The surface this binder covers is a row of helices on a HEAT repeat domain-containing protein from a Cloacimonadota bacterium. Aromatic and aliphatic side chains lie across it, interspersed with charged ones.

Target sequence: MIDRKNNVDELLKDLNSNDIKKRLSAVNELVKMGGRHAENELIKLLSDDSWHMRVYVAKILGGFGKDIISSILRVAKHGVWYVRSAACLTLGYIGEIECIDPLLTFLEDDSSRVRIDAEEAILSIINRDRVKFVETYLSRKDADFQEFILEKLKKIDSDLYKDILDEGS

We start from a 66-residue minibinder with two helices joined by a long loop: MRIDPDSLDDEQVEALAALFEEHGDYKGLGDPNAPDDDEIDPEQLAARREFLRALDEFMDEWQARR

Predicted structure:
Amino acid sequence: MIDRKNNVDELLKDLNSNDIKKRLSAVNELVKMGGRHAENELIKLLSDDSWHMRVYVAKILGGFGKDIISSILRVAKHGVWYVRSAACLTLGYIGEIECIDPLLTFLEDDSSRVRIDAEEAILSIINRDRVKFVETYLSRKDADFQEFILEKLKKIDSDLYKDILDEGS
Amino acid sequence: MRIDPDSLDDEQVEALAALFEEHGDYKGLGDPNAPDDDEIDPEQLAARREFLRALDEFMDEWQARR
Repeated sequence: MIDRKNNVDELLKDLNSNDIKKRLSAVNELVKMGGRHAENELIKLLSDDSWHMRVYVAKILGGFGKDIISSILRVAKHGVWYVRSAACLTLGYIGEIECIDPLLTFLEDDSSRVRIDAEEAILSIINRDRVKFVETYLSRKDADFQEFILEKLKKIDSDLYKDILDEGS
Repeated sequence: MRIDPDSLDDEQVEALAALFEEHGDYKGLGDPNAPDDDEIDPEQLAARREFLRALDEFMDEWQARR
């Protein structure tokens, strides 16, 4: 007879193991469990010491969709640079247009590594649905905001910037 | 939208662990012990992109076996 509390305790121990295989197996069990508790434990792993693990977990979390955006932003708000970086990766993998506003904030992050991840996440989201990006951000009447986002896009990817402007002409 | 992934089997966990080890340490770009605000090394940036691509391919193969 297996005590369910002992199984959860063993899983949490494995999530903190020095052995990457044990951590990966524990992540695998979290994915199988699903639910809000598993989601919260996966979000905590955005602070794992291994960059590869942070990327892998970000990709898993991306599949949870827009429902977790606020949770990702909460973790990033007080996070160290590599947590903020993993949050940007996650937002890019979520891939929803709603992720662009917070990512624009990360373009001004103190860490160059966070800025790189924010740039790539923004590009990924735009390339997923250019029409939605144009409708959401470039059809607004607020000229200051349009100028702001177009200047950022030009710096990030001048070819994409030109393509978007030519399509609008 | 819910992702519906099967869990990795033991062989796939081993393969994923090997993938992590194969792609090495990105000093200054992904290392929590590295200085926060270093100049971006193009070689490290390329290595970053290589791992991201390799992980995508791994997960695509995983999904394809379903």

All structures and binding outcomes here are computed, not measured. Each round mutates the baseline, the best design so far. Mutations are always in the binder, and three-letter residue names belong to the target unless marked as the binder's.

## Round 1

We change leucine 8 to isoleucine, where the backbone hydrogen-bonds to Asn28, and phenylalanine 51 to methionine, in the second helix against Trp51, His52 and Val55. Predicted affinity is essentially unchanged, so the baseline stays. Isoleucine meets Asn28, Val31 and Lys32, while methionine keeps Trp51 and Val55. Both remain hydrophobic, which probably suffices.

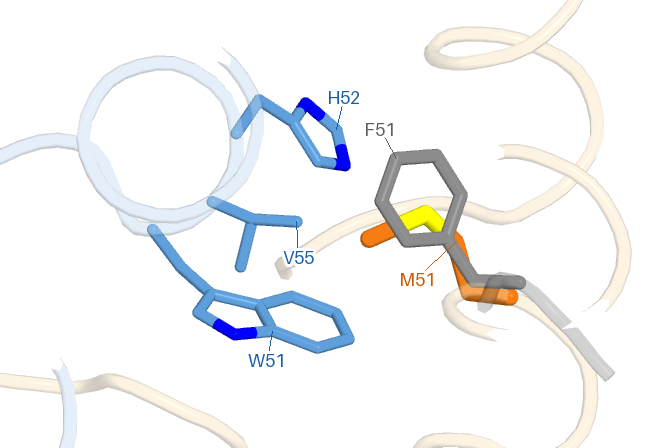
Phenylalanine 51 to methionine beside Trp51, His52 and Val55, with the old side chain gray, the new orange and the target blue. These views use one predicted model apiece and draw its polar contacts as dashes; the discussion ignores those that don't recur across predictions.

## Round 2

Next come leucine 8 to alanine, at that Asn28 contact, and leucine 16 to phenylalanine, where the first helix rests on Leu24 and Tyr56. This is a far poorer predicted binder, and we discard it. Alanine loses its hold, while phenylalanine keeps the same neighbors. Lost contact or crowding could be responsible.

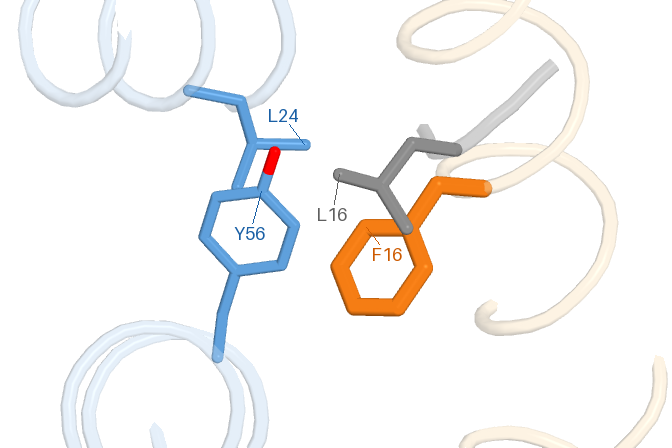
Leucine 16 to phenylalanine, with Leu24 and Tyr56.

## Round 3

We try glutamine 12 to phenylalanine in the first helix and lysine 27 to glutamate in the loop. Neither original residue has a steady contact. Predicted affinity is higher, and this becomes the baseline. Phenylalanine lies against Asn28 and Tyr56, while glutamate makes no lasting contact. New aromatic packing is the likelier explanation, though the mutations arrive together.

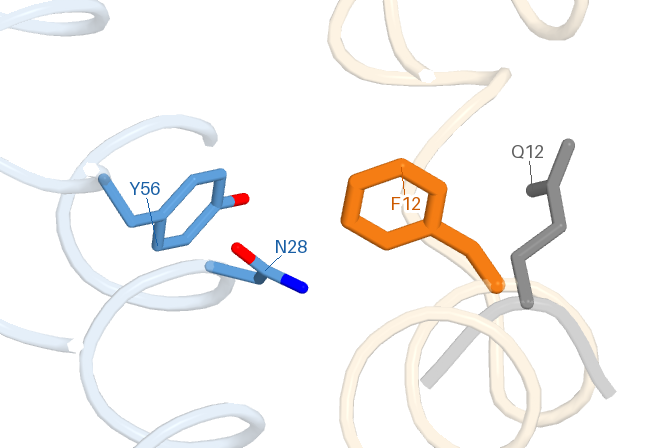
Glutamine 12 to phenylalanine, with Asn28 and Tyr56.

## Round 4

The mutations are glycine 28 to alanine, arginine 48 to lysine and glutamine 63 to methionine. The glycine grazes Trp81, the glutamine is free, and the arginine engages Trp51, Ser85 and Asp117. The set is predicted to be tolerated, without displacing the baseline. Lysine loses Ser85 but keeps Trp51 and the Asp117 salt bridge, plausibly what matters here. Neither other newcomer holds the target.

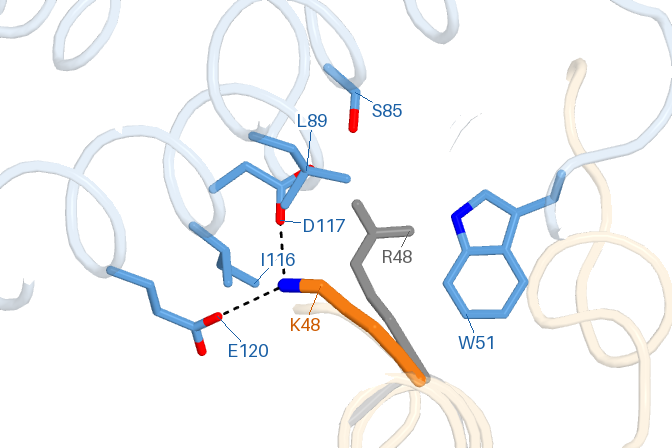
Arginine 48 to lysine, with target residues including Trp51, Ser85 and Asp117.

## Round 5

Arginine 48 to lysine returns, with arginine 2 to lysine and leucine 29 to alanine. Arginine 2 hydrogen-bonds to the Gly63 backbone; leucine 29 touches Trp51 and bonds through its backbone to Arg54. These are predicted to be harmless, and the baseline stands. Lysine 48 preserves the arginine's partners, while positions 2 and 29 let go, suggesting their contacts are dispensable.

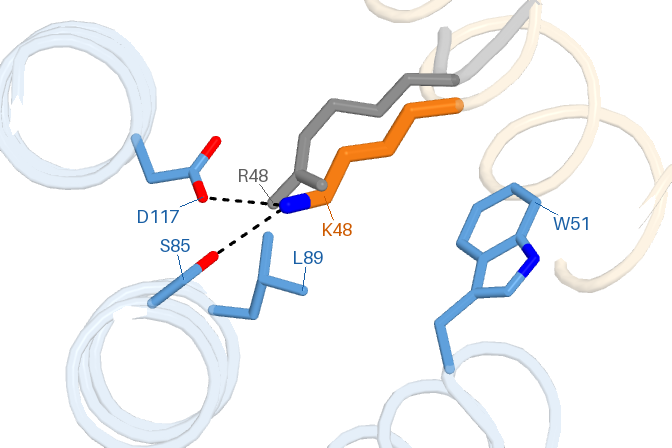
Arginine 48 to lysine, with Trp51, Ser85, Leu89 and Asp117.

## Round 6

We combine valine 13 to tryptophan, phenylalanine 20 to tyrosine and arginine 49 to alanine. The valine touches Lys21 and Leu24, the phenylalanine sits among Ile20, Leu24, His52 and Met53, and the arginine pairs with Glu120. The design underperforms heavily in silico and is dropped. The binder shifts: tryptophan reaches Ser25, tyrosine hydrogen-bonds to the His52 backbone, and the salt bridge disappears. Extra bulk on the first helix may force that movement.

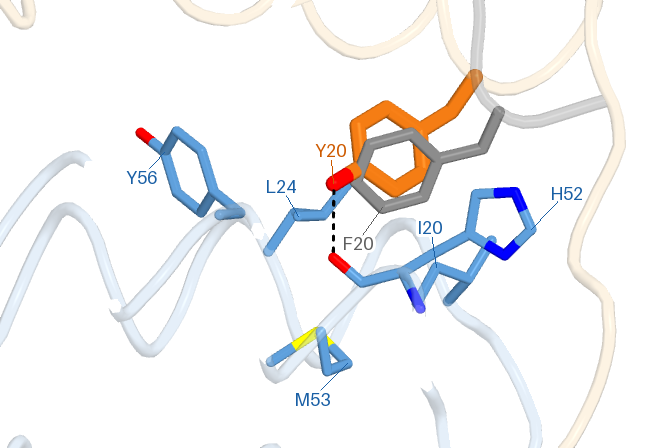
Phenylalanine 20 to tyrosine, with Ile20, Leu24, His52, Met53 and Tyr56.

## Round 7

Isoleucine 40 to valine alters a loop residue touching Ser112, Arg113 and Ile116. It accompanies phenylalanine 51 to methionine, beside Trp51, His52 and Val55. Predicted affinity holds level, and we keep the baseline. Valine retains only Ile116, and methionine again gives up His52. The surviving hydrophobic contacts appear sufficient.

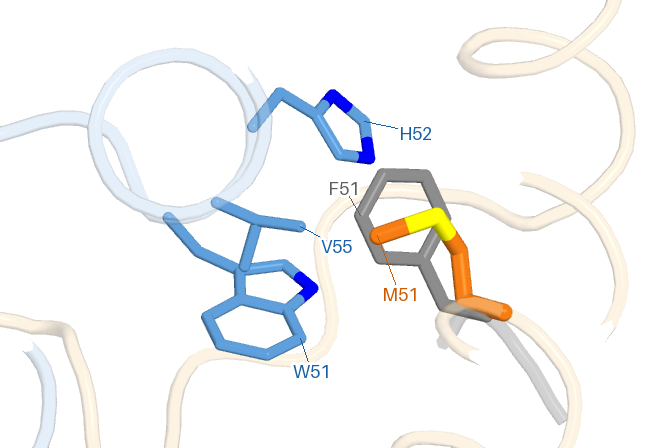
Phenylalanine 51 to methionine, with Trp51, His52 and Val55.

## Round 8

Now we take glycine 24 to arginine, glutamate 27 to arginine and leucine 55 to phenylalanine. The glycine brushes His52, the glutamate has no steady partner, and the leucine rests on Val55, Tyr56 and Lys59. The combination is predicted to be advantageous and becomes the baseline. Neither arginine gains a firm contact, and phenylalanine keeps the leucine's neighbors. Its larger ring may fill that space better, although no variant isolates it.

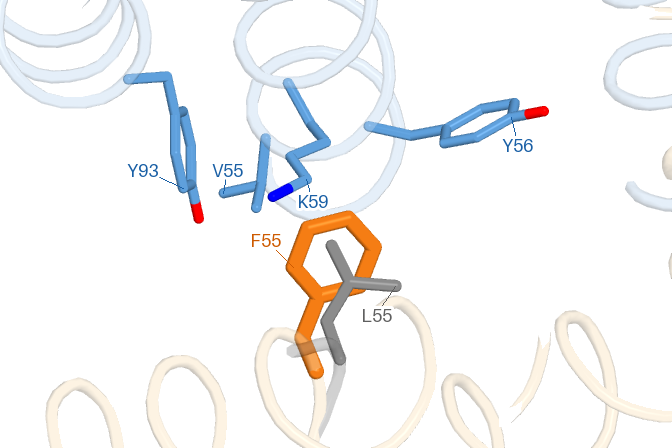
Leucine 55 to phenylalanine, with Val55, Tyr56, Lys59 and Tyr93.

## Round 9

Leucine 16 to phenylalanine, against Leu24 and Tyr56, comes with histidine 23 to lysine and arginine 24 to glutamate. The histidine's backbone bonds to His52, which the arginine skims. Predicted affinity is much lower, so we move on without them. Both loop positions lose contact, while phenylalanine keeps its neighbors. Its presence in round 2 as well suggests that a ring fits poorly here.

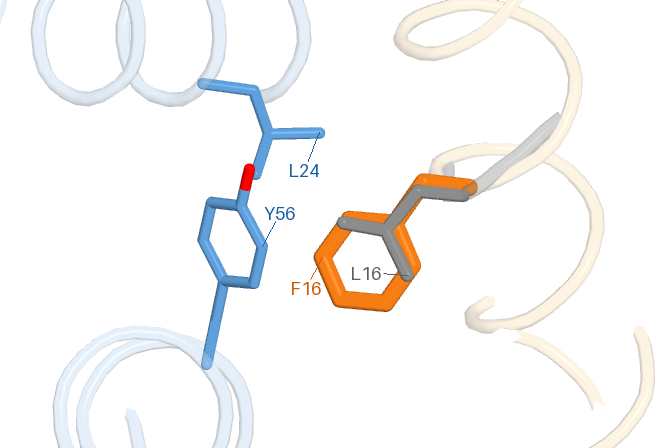
Leucine 16 to phenylalanine, with Leu24 and Tyr56.

## Round 10

We make glycine 30 to tryptophan, phenylalanine 51 to threonine and aspartate 56 to methionine. The glycine backbone bonds to Arg54, the phenylalanine covers Trp51, His52 and Val55, and the aspartate hydrogen-bonds to Tyr93. The result is a poorer predicted binder, which we set aside. Both hydrogen bonds vanish. Tryptophan and threonine each touch only Trp51, and methionine meets Lys59 and Tyr93. Threonine may be too small and polar, but any of these could contribute.

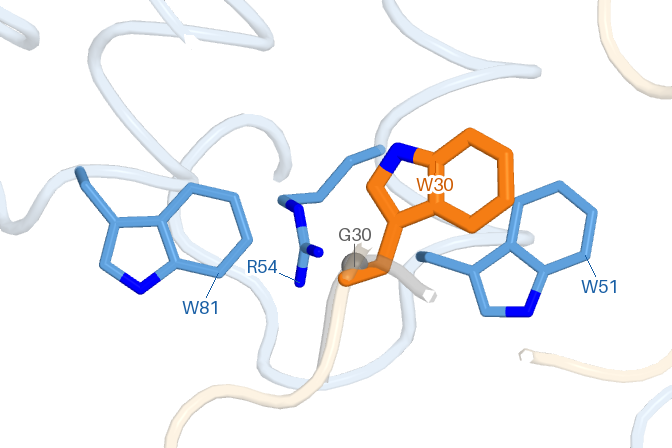
Glycine 30 to tryptophan, with Trp51, Arg54 and Trp81.

## Round 11

Here we pair phenylalanine 12 to glutamine, at Tyr56, with leucine 29 to alanine, at Trp51. This is predicted to be severely damaging and is not kept. Glutamine has no stable contact, and alanine only grazes Trp51 and Arg54. Since that alanine is tolerated in round 5, the missing ring is the likely cause.

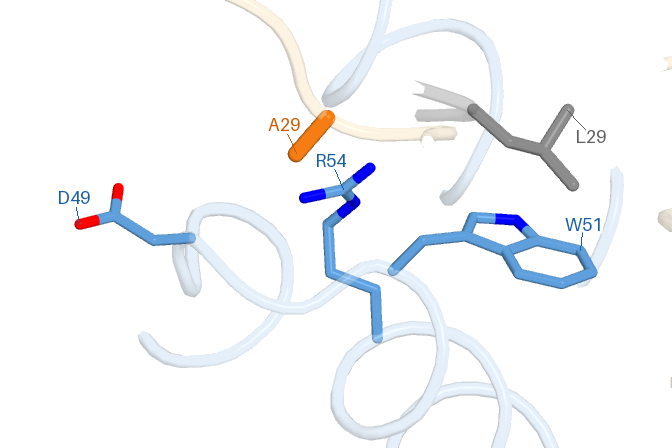
Leucine 29 to alanine near Asp49, Trp51 and Arg54, with the old binder laid onto the new pose.

## Round 12

We try phenylalanine 12 to histidine, again at Tyr56, and glycine 30 to serine, at the Arg54 backbone contact. The pair underperforms in silico, leaving the baseline in place. Histidine keeps Tyr56 and hydrogen-bonds to Asn28; serine trades Arg54 for Ser50 and Trp51. A polar ring may pack less well, or the loop may need glycine's flexibility.

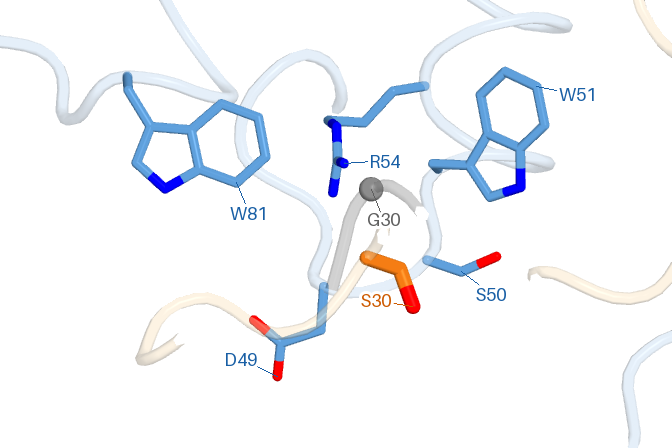
Glycine 30 to serine, with target residues including Ser50, Trp51 and Arg54.

## Round 13

Alanine 34 to serine, at the fringe of Trp81, joins arginine 48 to lysine, at Trp51 and Asp117. Predicted affinity scarcely moves, and neither is adopted. Serine stays peripheral and lysine keeps both partners, so either long, positive side chain seems to serve.

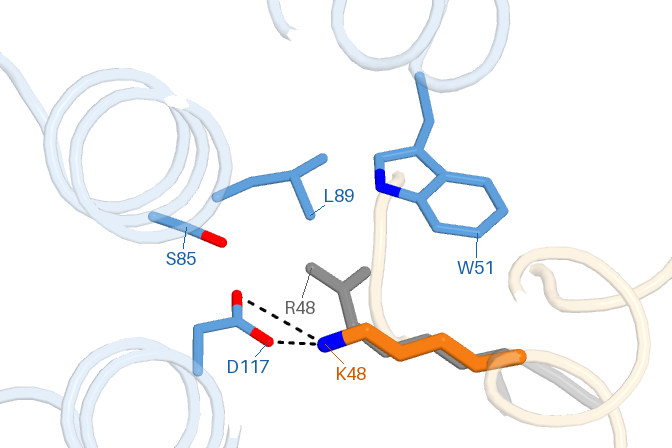
Arginine 48 to lysine, with Trp51, Ser85, Leu89 and Asp117.

## Round 14

The mutations are arginine 2 to lysine, valine 13 to threonine and glutamate 39 to proline. The arginine contacts Gly63 and Phe64, the valine touches Lys21 and Leu24, and the glutamate is free. The design performs like the baseline in silico, without replacing it. Lysine merely brushes Gly63, proline stays clear, and threonine hydrogen-bonds to Asn28. Threonine's valine-like size may explain its acceptance.

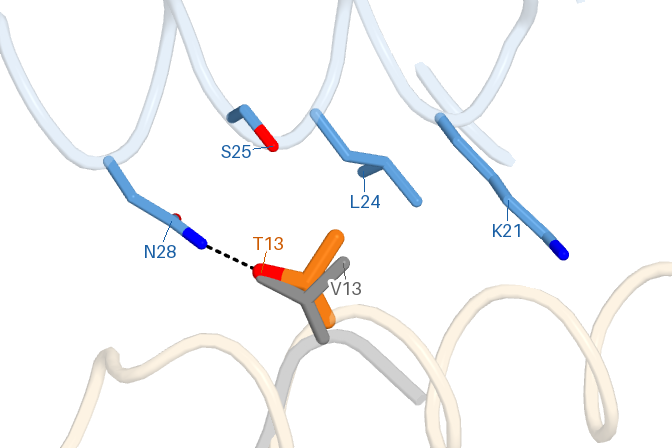
Valine 13 to threonine, with Lys21, Leu24, Ser25 and Asn28.

## Round 15

We combine arginine 27 to glutamate, at a position without steady contacts, and leucine 29 to alanine, at Trp51. They are predicted to be harmless, and the baseline remains. Glutamate forms a salt bridge with Arg113, and alanine bonds backbone to backbone with Asp49. Binder Gly30 and Pro32 lose their contacts, so the loop apparently exchanges one arrangement for a comparable one.

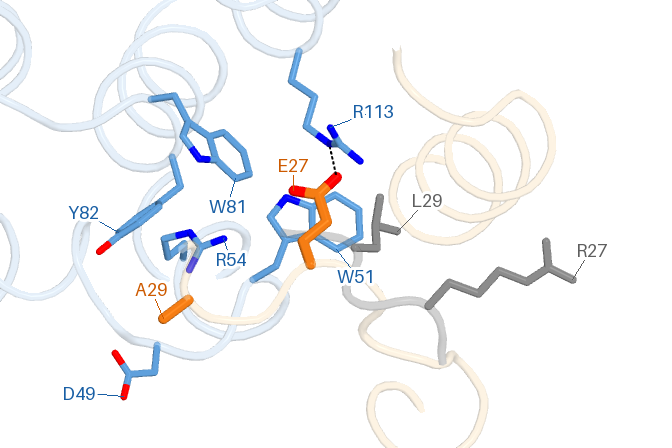
Leucine 29 to alanine and arginine 27 to glutamate near Asp49, Trp51 and Arg113, with the old binder laid onto the new pose.

## Round 16

Methionine 1 to histidine, at the edge of Gly63, accompanies arginine 49 to aspartate, at the Glu120 salt bridge. Predicted affinity is about the same, so we retain the baseline. Histidine stays marginal, and aspartate puts a like charge beside Glu120. That bridge seems to matter little, pointing round 6's loss toward the first helix.

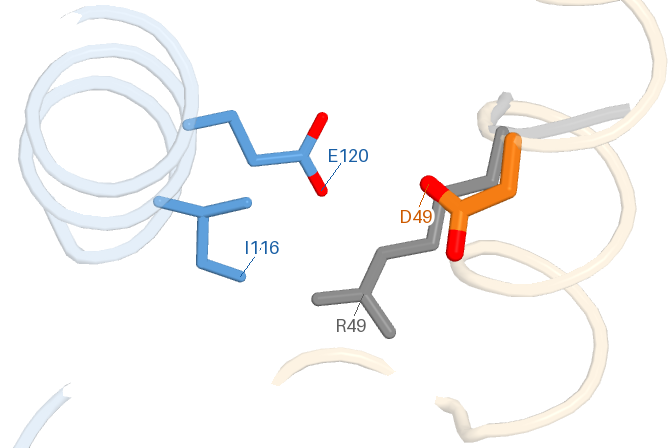
Arginine 49 to aspartate, with Ile116 and Glu120.

## Round 17

We change leucine 29 to alanine, aspartate 31 to serine and aspartate 38 to glutamate. The leucine touches Trp51, while the aspartates skim Trp81 and the Ser112 region, respectively. All together are predicted to be tolerated, and the baseline is unchanged. Alanine and serine only graze the target, and glutamate's backbone bonds to Ser112. These loop side chains probably contribute little.

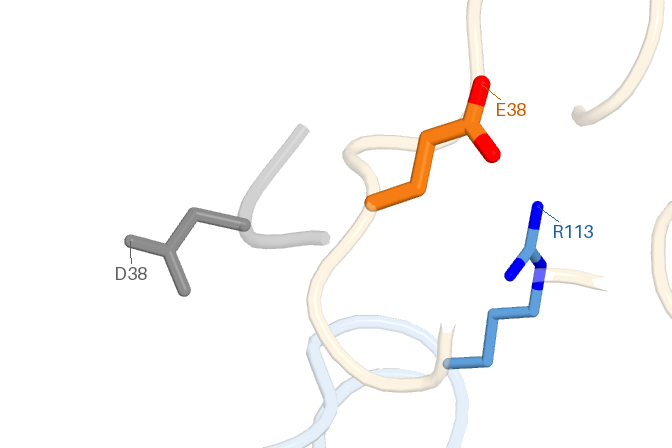
Aspartate 38 to glutamate near Arg113, with the old binder laid onto the new pose.

## Round 18

We take methionine 1 to asparagine, glycine 28 to tyrosine and proline 32 to arginine. The first two brush Gly63 and Arg113, respectively; the proline lies on Asp49 and Tyr82. This is an equivalent predicted binder, and the baseline holds. Asparagine and tyrosine remain peripheral, and arginine only skims Tyr82, again suggesting a forgiving loop.

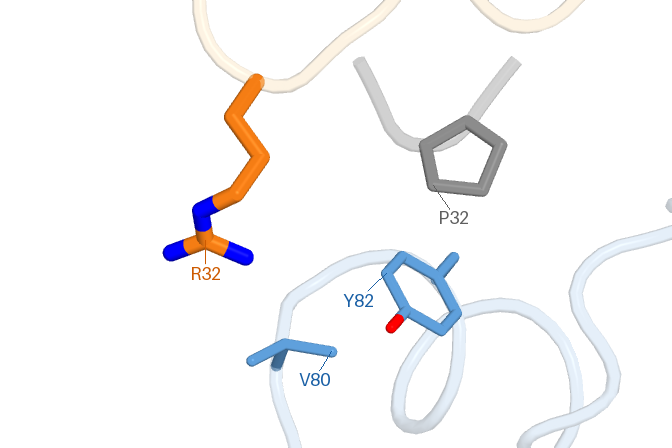
Proline 32 to arginine near Val80 and Tyr82, with the old binder laid onto the new pose.

## What the target wants

The best design comes from round 8. It is a far better predicted binder than the start, with a confidently modelled interface. It carries glutamine 12 to phenylalanine, glycine 24 to arginine, lysine 27 to arginine and leucine 55 to phenylalanine.

Final sequence: MRIDPDSLDDEFVEALAALFEEHRDYRGLGDPNAPDDDEIDPEQLAARREFLRAFDEFMDEWQARR

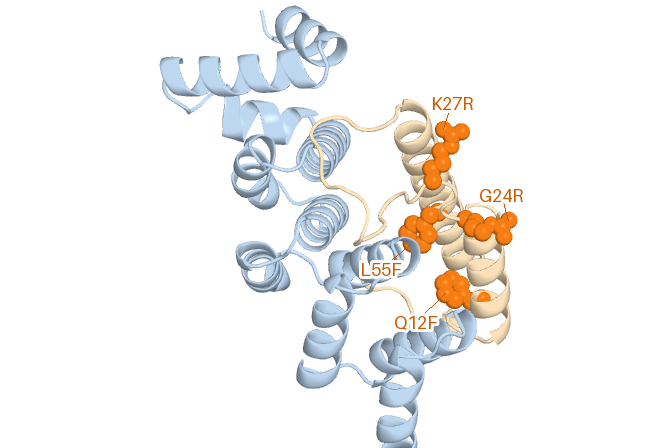
The final complex, with the target pale blue, the binder pale orange and side chains that differ from the start as orange spheres.

The predictions favor hydrophobic coverage of Leu24, Val55 and Tyr56. Binder Phe12 has the strongest support, with binder Leu16, Phe20 and probably Phe55 completing the patch. Position 51 accepts phenylalanine or methionine against Trp51, position 48 takes arginine or lysine for Asp117, and position 13 suits a small branched residue.

They argue against polar replacements at 12 and, less certainly because the mutations come in groups, against extra bulk at 13, 16 or 20, threonine at 51 and replacing binder Gly30. The binder's first two residues, position 49 and much of the long loop appear free to vary.